The target was an integral membrane protein from Streptomyces, with the sequence: MQASAIHGDVVLSASSSLSSEEAELRKRAAQRLLRKFDEEDAARERAAAALRRKREEEQRELAEYLKTVRRRCRRSEVLIGLVGAVAITIAYTAQSGIATVIWLIMMGVIMYYSWWPRWKVLRDAHVGRTITVPLDRKKW

The starting design was a 66-residue minibinder: SELKEIKEMMEKLYKPGVAFLERMAEEGGPEAAEEAARHKPVLKKMYEAASKIFDAGIALEEAEHQ

Co-folded model of the target and the binder:
Amino acid sequence: MQASAIHGDVVLSASSSLSSEEAELRKRAAQRLLRKFDEEDAARERAAAALRRKREEEQRELAEYLKTVRRRCRRSEVLIGLVGAVAITIAYTAQSGIATVIWLIMMGVIMYYSWWPRWKVLRDAHVGRTITVPLDRKKW
Amino acid sequence: SELKEIKEMMEKLYKPGVAFLERMAEEGGPEAAEEAARHKPVLKKMYEAASKIFDAGIALEEAEHQ
């Protein structure tokens, strides 16, 4: 038991001088590690901010697309409704059932090919489905 | 524009509608010919009124983009 304690005292004395130098080296190593963590934290914050800006831009673009689609859909509804009212008035005063049927078929086809796709986009946006915004603004 | 596409489609659909009335007149005898002659001007009037409304809408749309 005694020999281990004596050797420990001598080692501690010499180690005390080396321990001070070792403590300084450990302090410098800890400082470098802290700087590295700070740099990594800053990089993660910049990446997160960049991702948020990208998502915000995508949301703004989607909002503009849906606003444009809604405006065009509503404008088309108003004009089709006005045309329908005028046409039904003409057909009723002329008592022409055949002209009315032909007209309804024409308007039904127009609604299916022109209005329906835009209304479907608005409905899909309402129920939370993913909407693909066309790159070509003419297709909006 | 969307309104121009709708007007073009309306023109494309109007022609078969008129052709149906003309075929009705040719194949249906005197009473059918009289009916076709009655309905054809009505369909034309409806088409012309609709065309004017869409032309006004197109003109308004173009003015808004100035």
């Amino acid at each position: 038991m005694q020999a281990s304690a004596i050797h420990g005292d001598v080692v501690l004395s010499a180690s005390s001088s080396l321990s001070s130098e070792e403590a300084e080296l450990r302090k410098r190593a800890a400082q470098r590690l802290l700087r590295k963590f700070d740099e990594e934290d800053a990089a993660r914050e910049r990446a997160a901010a960049a991702l948020r800006r990208k998502r915000e831009e995508e949301q703004r673009e989607l909002a503009e697309y849906l606003k444009t689609v809604r405006r065009r859909c509503r404008r088309s509804e108003v004009l089709i409704g006005l045309v329908g009212a005028v046409a039904i008035t003409i057909a009723y005063t002329a008592q022409s059932g055949i002209a009315t049927v032909i007209w309804l078929i024409m308007m039904g086809v127009i609604m299916y090919y022109s209005w329906w796709p835009r209304w479907k986009v608005l409905r899909d946006a309402h129920v939370g489905r993913t909407i693909t915004v066309p790159l070509d603004r003419k297709k909006w | 524009s969307e309104l121009k596409e709708i007007k073009e489609m309306m023109e494309k659909l109007y022609k078969p509608g008129v052709a149906f009335l003309e075929r009705m007149a040719e194949e249906g005898g005197p009473e059918a010919a009289e009916e076709a002659a009655r309905h054809k001007p009505v369909l034309k009037k409806m088409y012309e009124a609709a065309s004017k409304i869409f032309d006004a809408g197109i003109a308004l749309e173009e003015a808004e983009h100035q």

The site was a largely hydrophobic helical surface running from target L79 to Y113, with a loop at Q95 and S96 and the charged R75 and R118 at its edge. Binder helix 1 lay along target I98 to S114, while helix 2 covered target L82 to A94 and reached across to W103. Residues numbered 72 and above belong to the target, and all lower numbers to the binder. Every complex was a computer model, so each outcome was predicted rather than measured.

Each candidate was made from the parent, the best design up to that point, and compared with it.

## Candidate 1: E2V/I53V

E2V/I53V underperformed the starting design in silico. Binder E2 had formed a hydrogen bond to target S76 and a salt bridge with R118; valine still touched R118 but could make neither bond. On helix 2, shortening I53 to valine kept target L82 and V83 but gave up V86. Either loss could explain the result, and neither swap was kept.

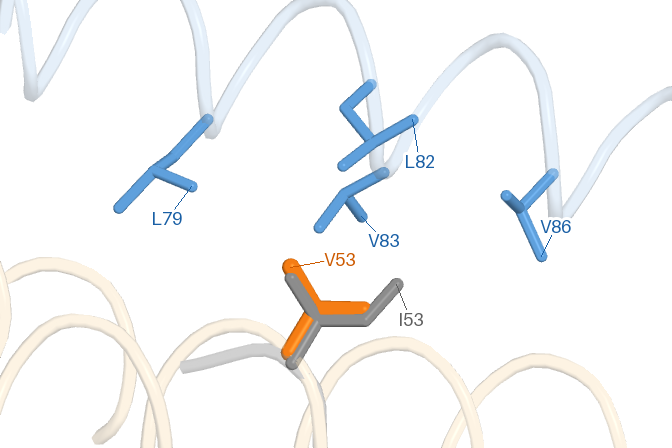
I53V beside target L79, L82, V83 and V86, with the old side chain in gray, the new one in orange and target residues in blue. Here and below, any dashes link polar atoms that lie close in one sampled model; only those that persist from model to model count as bonds in the text.

## Candidate 2: V42P/G57E

V42P/G57E was predicted to destabilize the complex greatly, and the binder could not be placed reliably. In the parent, V42 had nestled against target A94, S96 and A99, while G57 grazed L79. Proline may have distorted helix 2 beside the target loop, or glutamate may have brought an unwelcome charge near L79.

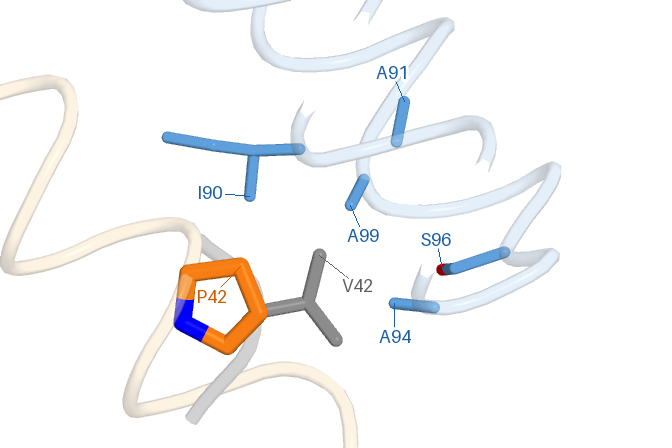
V42P near target I90, A91, A94, S96 and A99.

## Candidate 3: R38L/G57L

R38L/G57L performed about as well as the parent in silico and was not carried forward. Leucine lost the hydrogen bonds from binder R38 to the backbone of target A94 and Q95, and L57 only brushed target L79, as glycine had. The R38 bonds therefore seemed dispensable, unless replacing a helical glycine with leucine offset their loss.

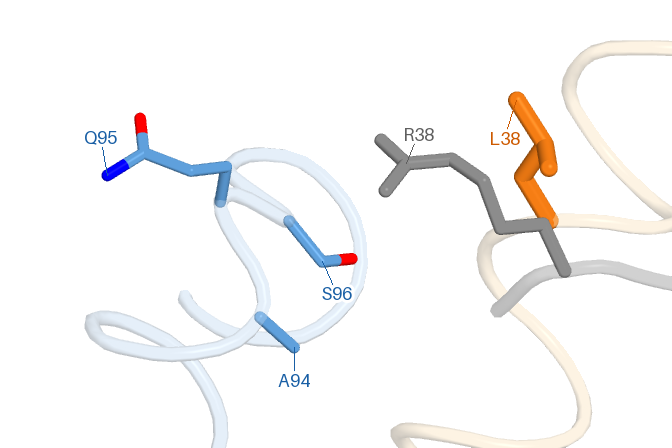
R38L beside target A94, Q95 and S96.

## Candidate 4: L3Y/F54L

L3Y/F54L outperformed the starting design in silico and became the parent. Both positions kept their partners, with Y3 against target L79 and L54 against V83. Nearby, binder E2 left target S76 and R118, forming a salt bridge with R72 and touching R75. Moving aromatic bulk from helix 2 to helix 1 may have improved the fit at this end, but neither swap could be credited alone.

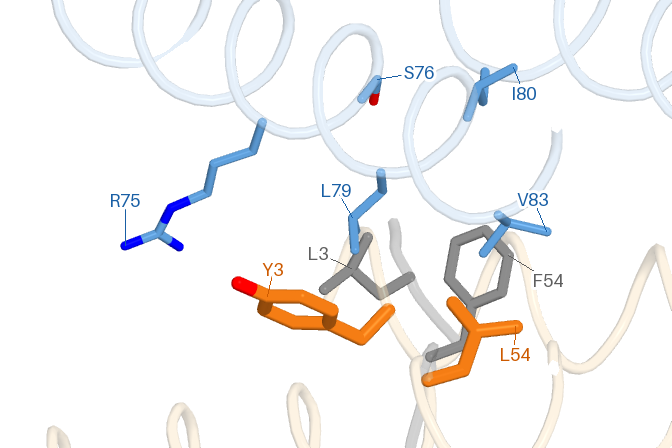
F54L and L3Y with target R75, S76, L79, I80 and V83.

## Candidate 5: M9I/K45P

M9I/K45P was predicted to destabilize the complex. Binder position 9 kept target I110 and traded S114 for Y113, while position 45 stayed at the fringe of I90. Elsewhere, binder L43 gained target A99, but L13 lost I110 and R38 lost its bonds to the target backbone. These scattered changes suggested that the helices had shifted.

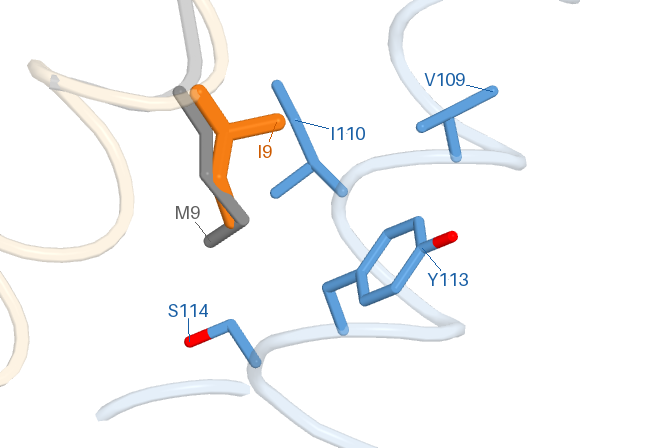
M9I among target V109, I110, Y113 and S114.

## Candidate 6: Y14R/M46L

Y14R/M46L underperformed by a wide margin in silico. Binder M46 had reached target A87, I90, A91, A99 and W103, whereas the shorter, branched leucine missed A91 and A99. Binder A50 and I53 also lost target V83 and L82, respectively. Position 14 hardly met target M106 in either form. Leucine may have fitted poorly, or losing the tyrosine may have disturbed the binder's own fold.

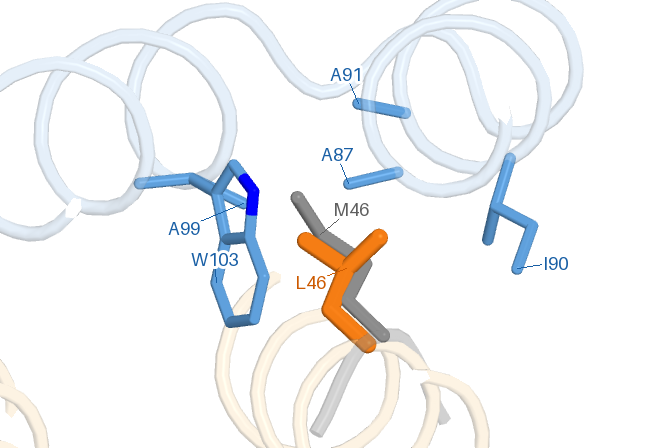
M46L with target A87, I90, A91, A99 and W103.

## Candidate 7: P41A/M46P

P41A/M46P was predicted to stabilize the complex, and both swaps entered the parent. Position 41 had no lasting contact with the target before or after. P46 retained target A87, I90 and W103, while binder V42 and L43 picked up A91 and A99, which methionine had covered. L43 also gained a backbone hydrogen bond to target W103, although some packing elsewhere was lost.

P46 touched the same residues as L46 had, so its own contacts did not explain the gain. Proline lacks an amide hydrogen and leaves a carbonyl in the preceding helical turn unpaired. Moving it from 41 to 46 may thus have reshaped helix 2 and freed an acceptor for W103.

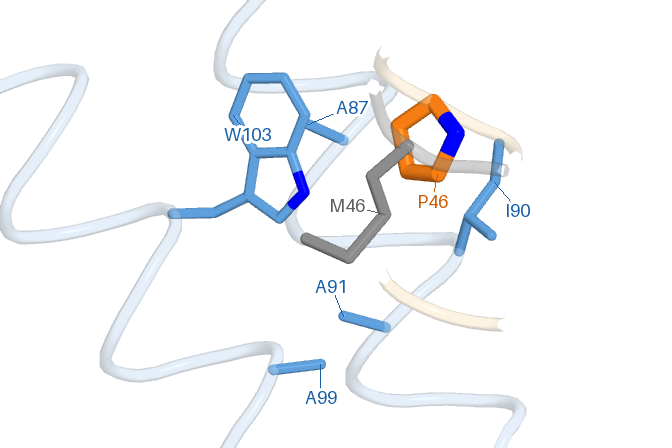
M46P with target A87, I90, A91, A99 and W103.

## Candidate 8: L13R/L43R

With L13R/L43R, the design underperformed severely in silico and gave no trustworthy model of the complex. Binder L13 had rested on target M106, V109 and I110, and L43 on A99, I102 and W103. Neither patch offered an acidic partner, so burying arginine there was probably costly.

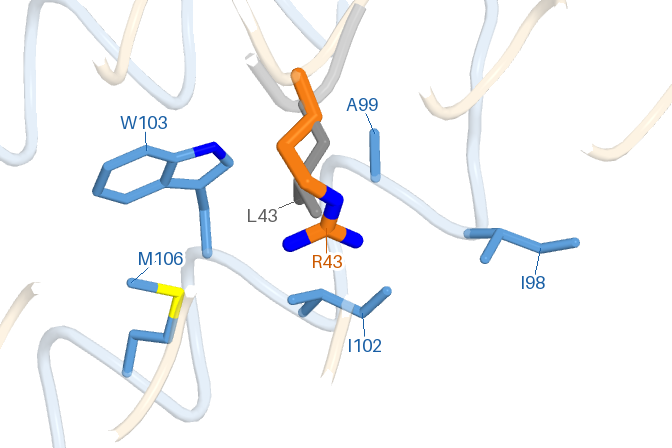
L43R laid onto the parent's pose, with target I98, A99, I102, W103 and M106.

## Candidate 9: L13P/R38K

A large destabilization was predicted for L13P/R38K, with the binder's position left uncertain. Proline in the middle of helix 1 probably disrupted both the backbone and the packing against target M106, V109 and I110. Lysine seemed the lesser suspect, since candidate 3 had tolerated losing the bonds from R38 to target A94 and Q95.

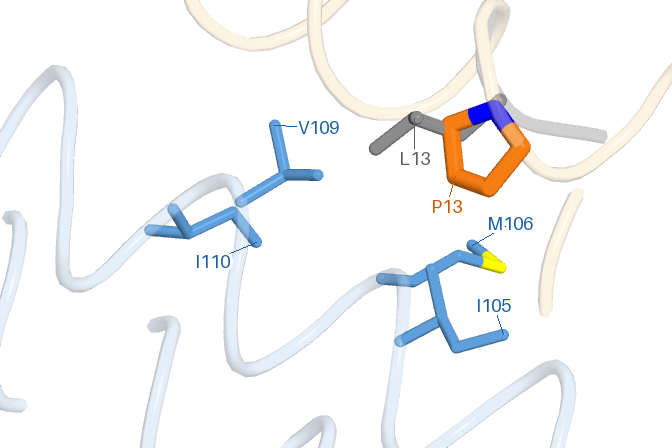
L13P facing target I105, M106, V109 and I110.

## Candidate 10: V42N/P46Y

V42N/P46Y strongly underperformed the parent in silico, and no dependable arrangement of the chains emerged. Asparagine put a polar amide where binder V42 had met target A91, A94, S96 and A99. Tyrosine may have been too large for the space P46 occupied among target A87, I90 and W103, and it also removed proline's influence on the backbone.

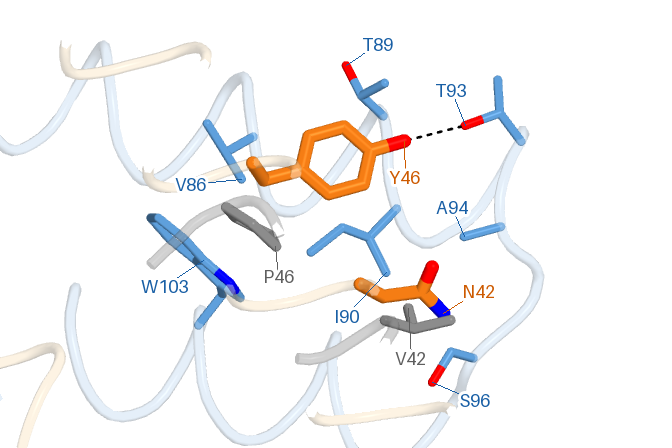
P46Y and V42N with target V86, I90, A94, S96 and W103.

## Candidate 11: L13I/R38K

L13I/R38K was predicted to destabilize the complex markedly. I13 kept target M106 and V109 but met I105 in place of I110, and K38 bonded to the backbone of A94 alone. Despite new packing by binder Y3 and M10, L21 lost target I102 and L43 lost its hydrogen bond to W103. Isoleucine branches closer to the backbone than leucine and may have nudged the binder out of register.

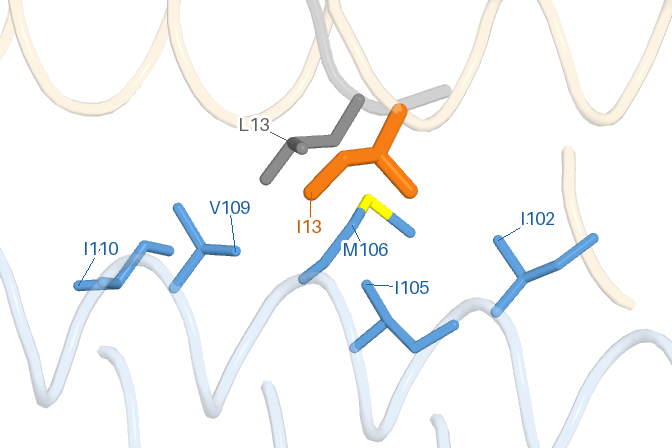
L13I with target I102, I105, M106, V109 and I110.

## Candidate 12: E5I/A50V

In silico, E5I/A50V underperformed heavily. The parent's E5 had formed a salt bridge with target R118, whereas isoleucine found no consistent partner. V50 touched target V83 just as alanine had, adding bulk without reaching anything new. The lost charge pair, crowding at position 50 or both could have been responsible.

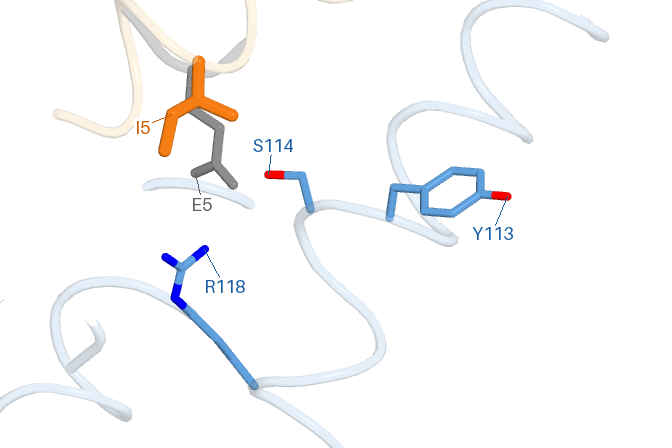
E5I near target Y113, S114 and R118.

## Candidate 13: M9Q/K45I

M9Q/K45I left predicted stability essentially unchanged, so the parent stayed. Q9 touched target Y113 instead of I110 and S114, and I45 lost lysine's faint contact with I90. Binder I6 gained target S76 and I80, and M10 gained I110. These gains perhaps balanced the loss of binder L21's contact with I102 and L43's hydrogen bond to W103.

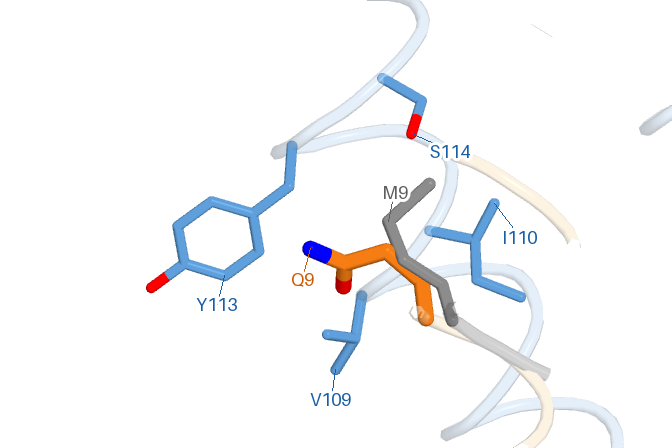
M9Q among target V109, I110, Y113 and S114.

## Candidate 14: A50R/L54V

A50R/L54V was predicted to destabilize the complex severely, and the model did not settle on a binding mode. Binder A50 had sat against target V83, while L54 only skimmed L79 in this parent. A long, charged arginine aimed at that nonpolar helix face was the likelier cause, though valine may have contributed.

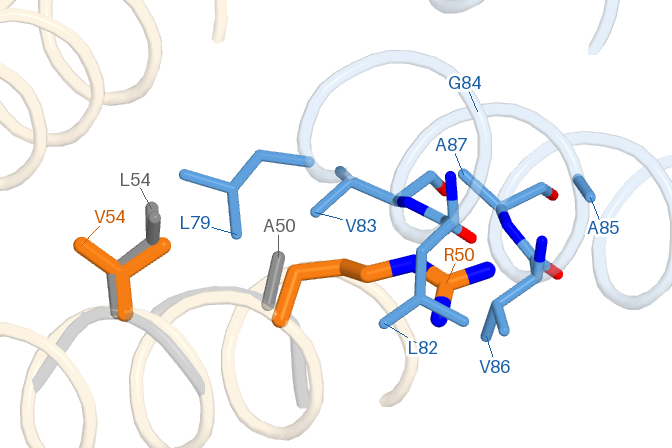
A50R and L54V laid onto the parent's pose, with target L79, L82, V83, V86 and A87.

## Candidate 15: L13I/A50F

L13I/A50F underperformed the parent in silico. I13 again exchanged target I110 for I105. F50 reached beyond target V83 to I80, W103 and I110, while the salt bridges rearranged: binder E2 gave up R75 for R118, and E5 lost R118. The ring's wider reach was not enough to improve this pair, but its own effect could not be separated from that of L13I.

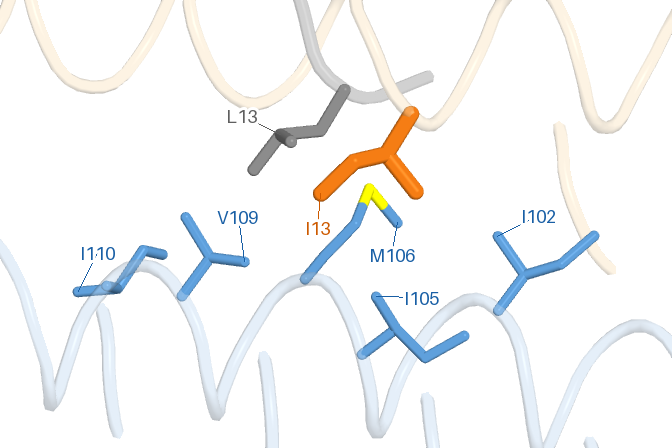
L13I facing target I102, I105, M106, V109 and I110.

## Candidate 16: L43K/Y47K

For L43K/Y47K, the prediction was a large destabilization, with no credible placement of the binder. L43 had covered target A99, I102 and W103, and binder Y47 had also leaned on W103. As in candidate 8, putting charged side chains against this hydrophobic patch probably undermined the center of the interface.

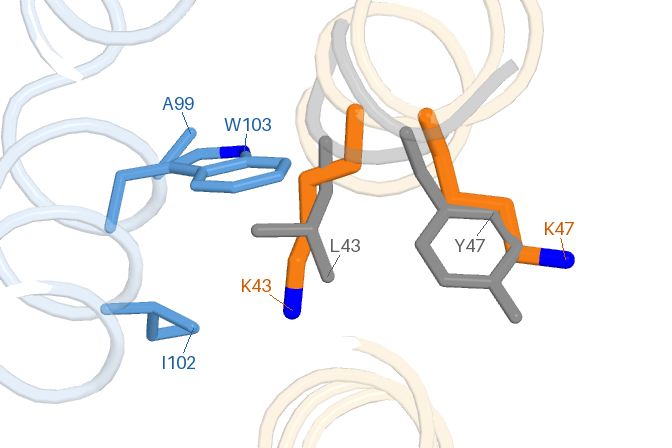
L43K and Y47K laid onto the parent's pose, with target A99, I102 and W103.

## Candidate 17: G17K/F20W

G17K/F20W greatly underperformed in silico, and its binding geometry was unresolved. Binder G17 and F20 had made only glancing contact with target I102 and I98, respectively, so lost contacts explained little. Both swaps added bulk, and one added charge, where there may have been no room.

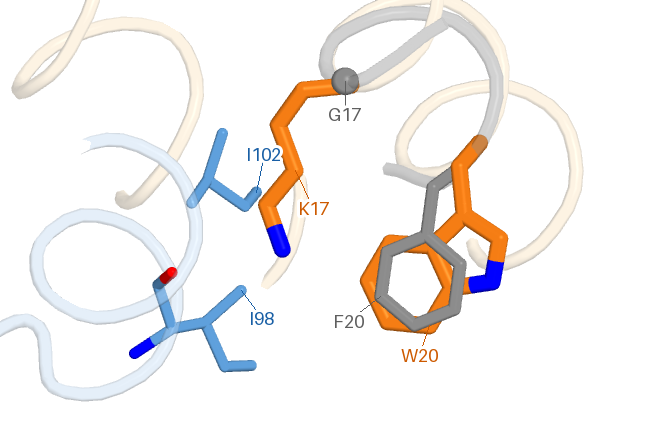
F20W and G17K laid onto the parent's pose, with target I98 and I102.

## Candidate 18: Y3G/L43F

Y3G/L43F outperformed the parent in silico and replaced it. F43 kept target A99, I102 and W103, along with the backbone hydrogen bond, and extended to M106. G3 nearly lost touch with target L79, but binder I6 gained I80, F20 gained I102 and H39 regained I98. Binder V42 lost target A99, and E61 its salt bridge with R75. The larger ring plausibly filled the central hydrophobic patch better, although removing Y3 may also have let helix 1 settle.

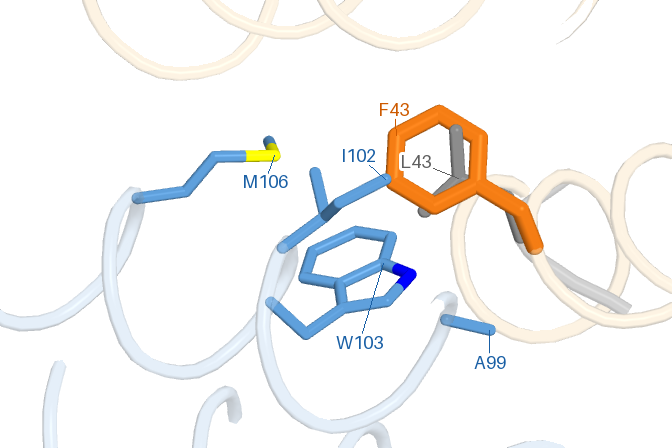
L43F with target A99, I102, W103 and M106.

## The final design and what the target wanted

Candidate 18 was the best design overall. It carried L3G/P41A/L43F/M46P/F54L relative to the start, which it far outperformed in silico, and its interface was predicted with confidence. Its sequence was: SEGKEIKEMMEKLYKPGVAFLERMAEEGGPEAAEEAARHKAVFKKPYEAASKILDAGIALEEAEHQ

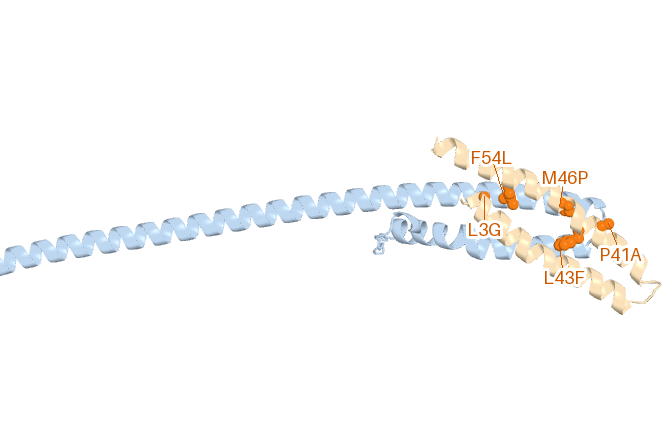
The whole final complex, with the target in pale blue, the binder in pale orange and side chains that differ from the start as orange spheres.

The predictions favored a closely fitted hydrophobic face centered on target W103. On binder helix 2, this meant a large nonpolar residue at 43, with phenylalanine in the best design, flanked by a compact V42 and an aromatic Y47. Proline at 46 was favored together with alanine at 41. Farther along, A50, I53 and L54 covered the nonpolar surface around target V83. On helix 1, the predictions favored leucine at 13 against target M106, V109 and I110; every candidate that replaced it underperformed, even with isoleucine.

Charge was best placed at the rim, where binder E2, E5 and E64 paired with target R72, R118 and R75, respectively. Binder positions 3, 9, 38 and 45 each tolerated some change.

The predictions argued against positive charge at binder positions 13, 43, 47 and 50, added bulk at 17 and 20, proline at 13 or 42, and asparagine at 42 combined with tyrosine at 46. Because the swaps came in pairs, these preferences were firmer for the combinations than for any single residue.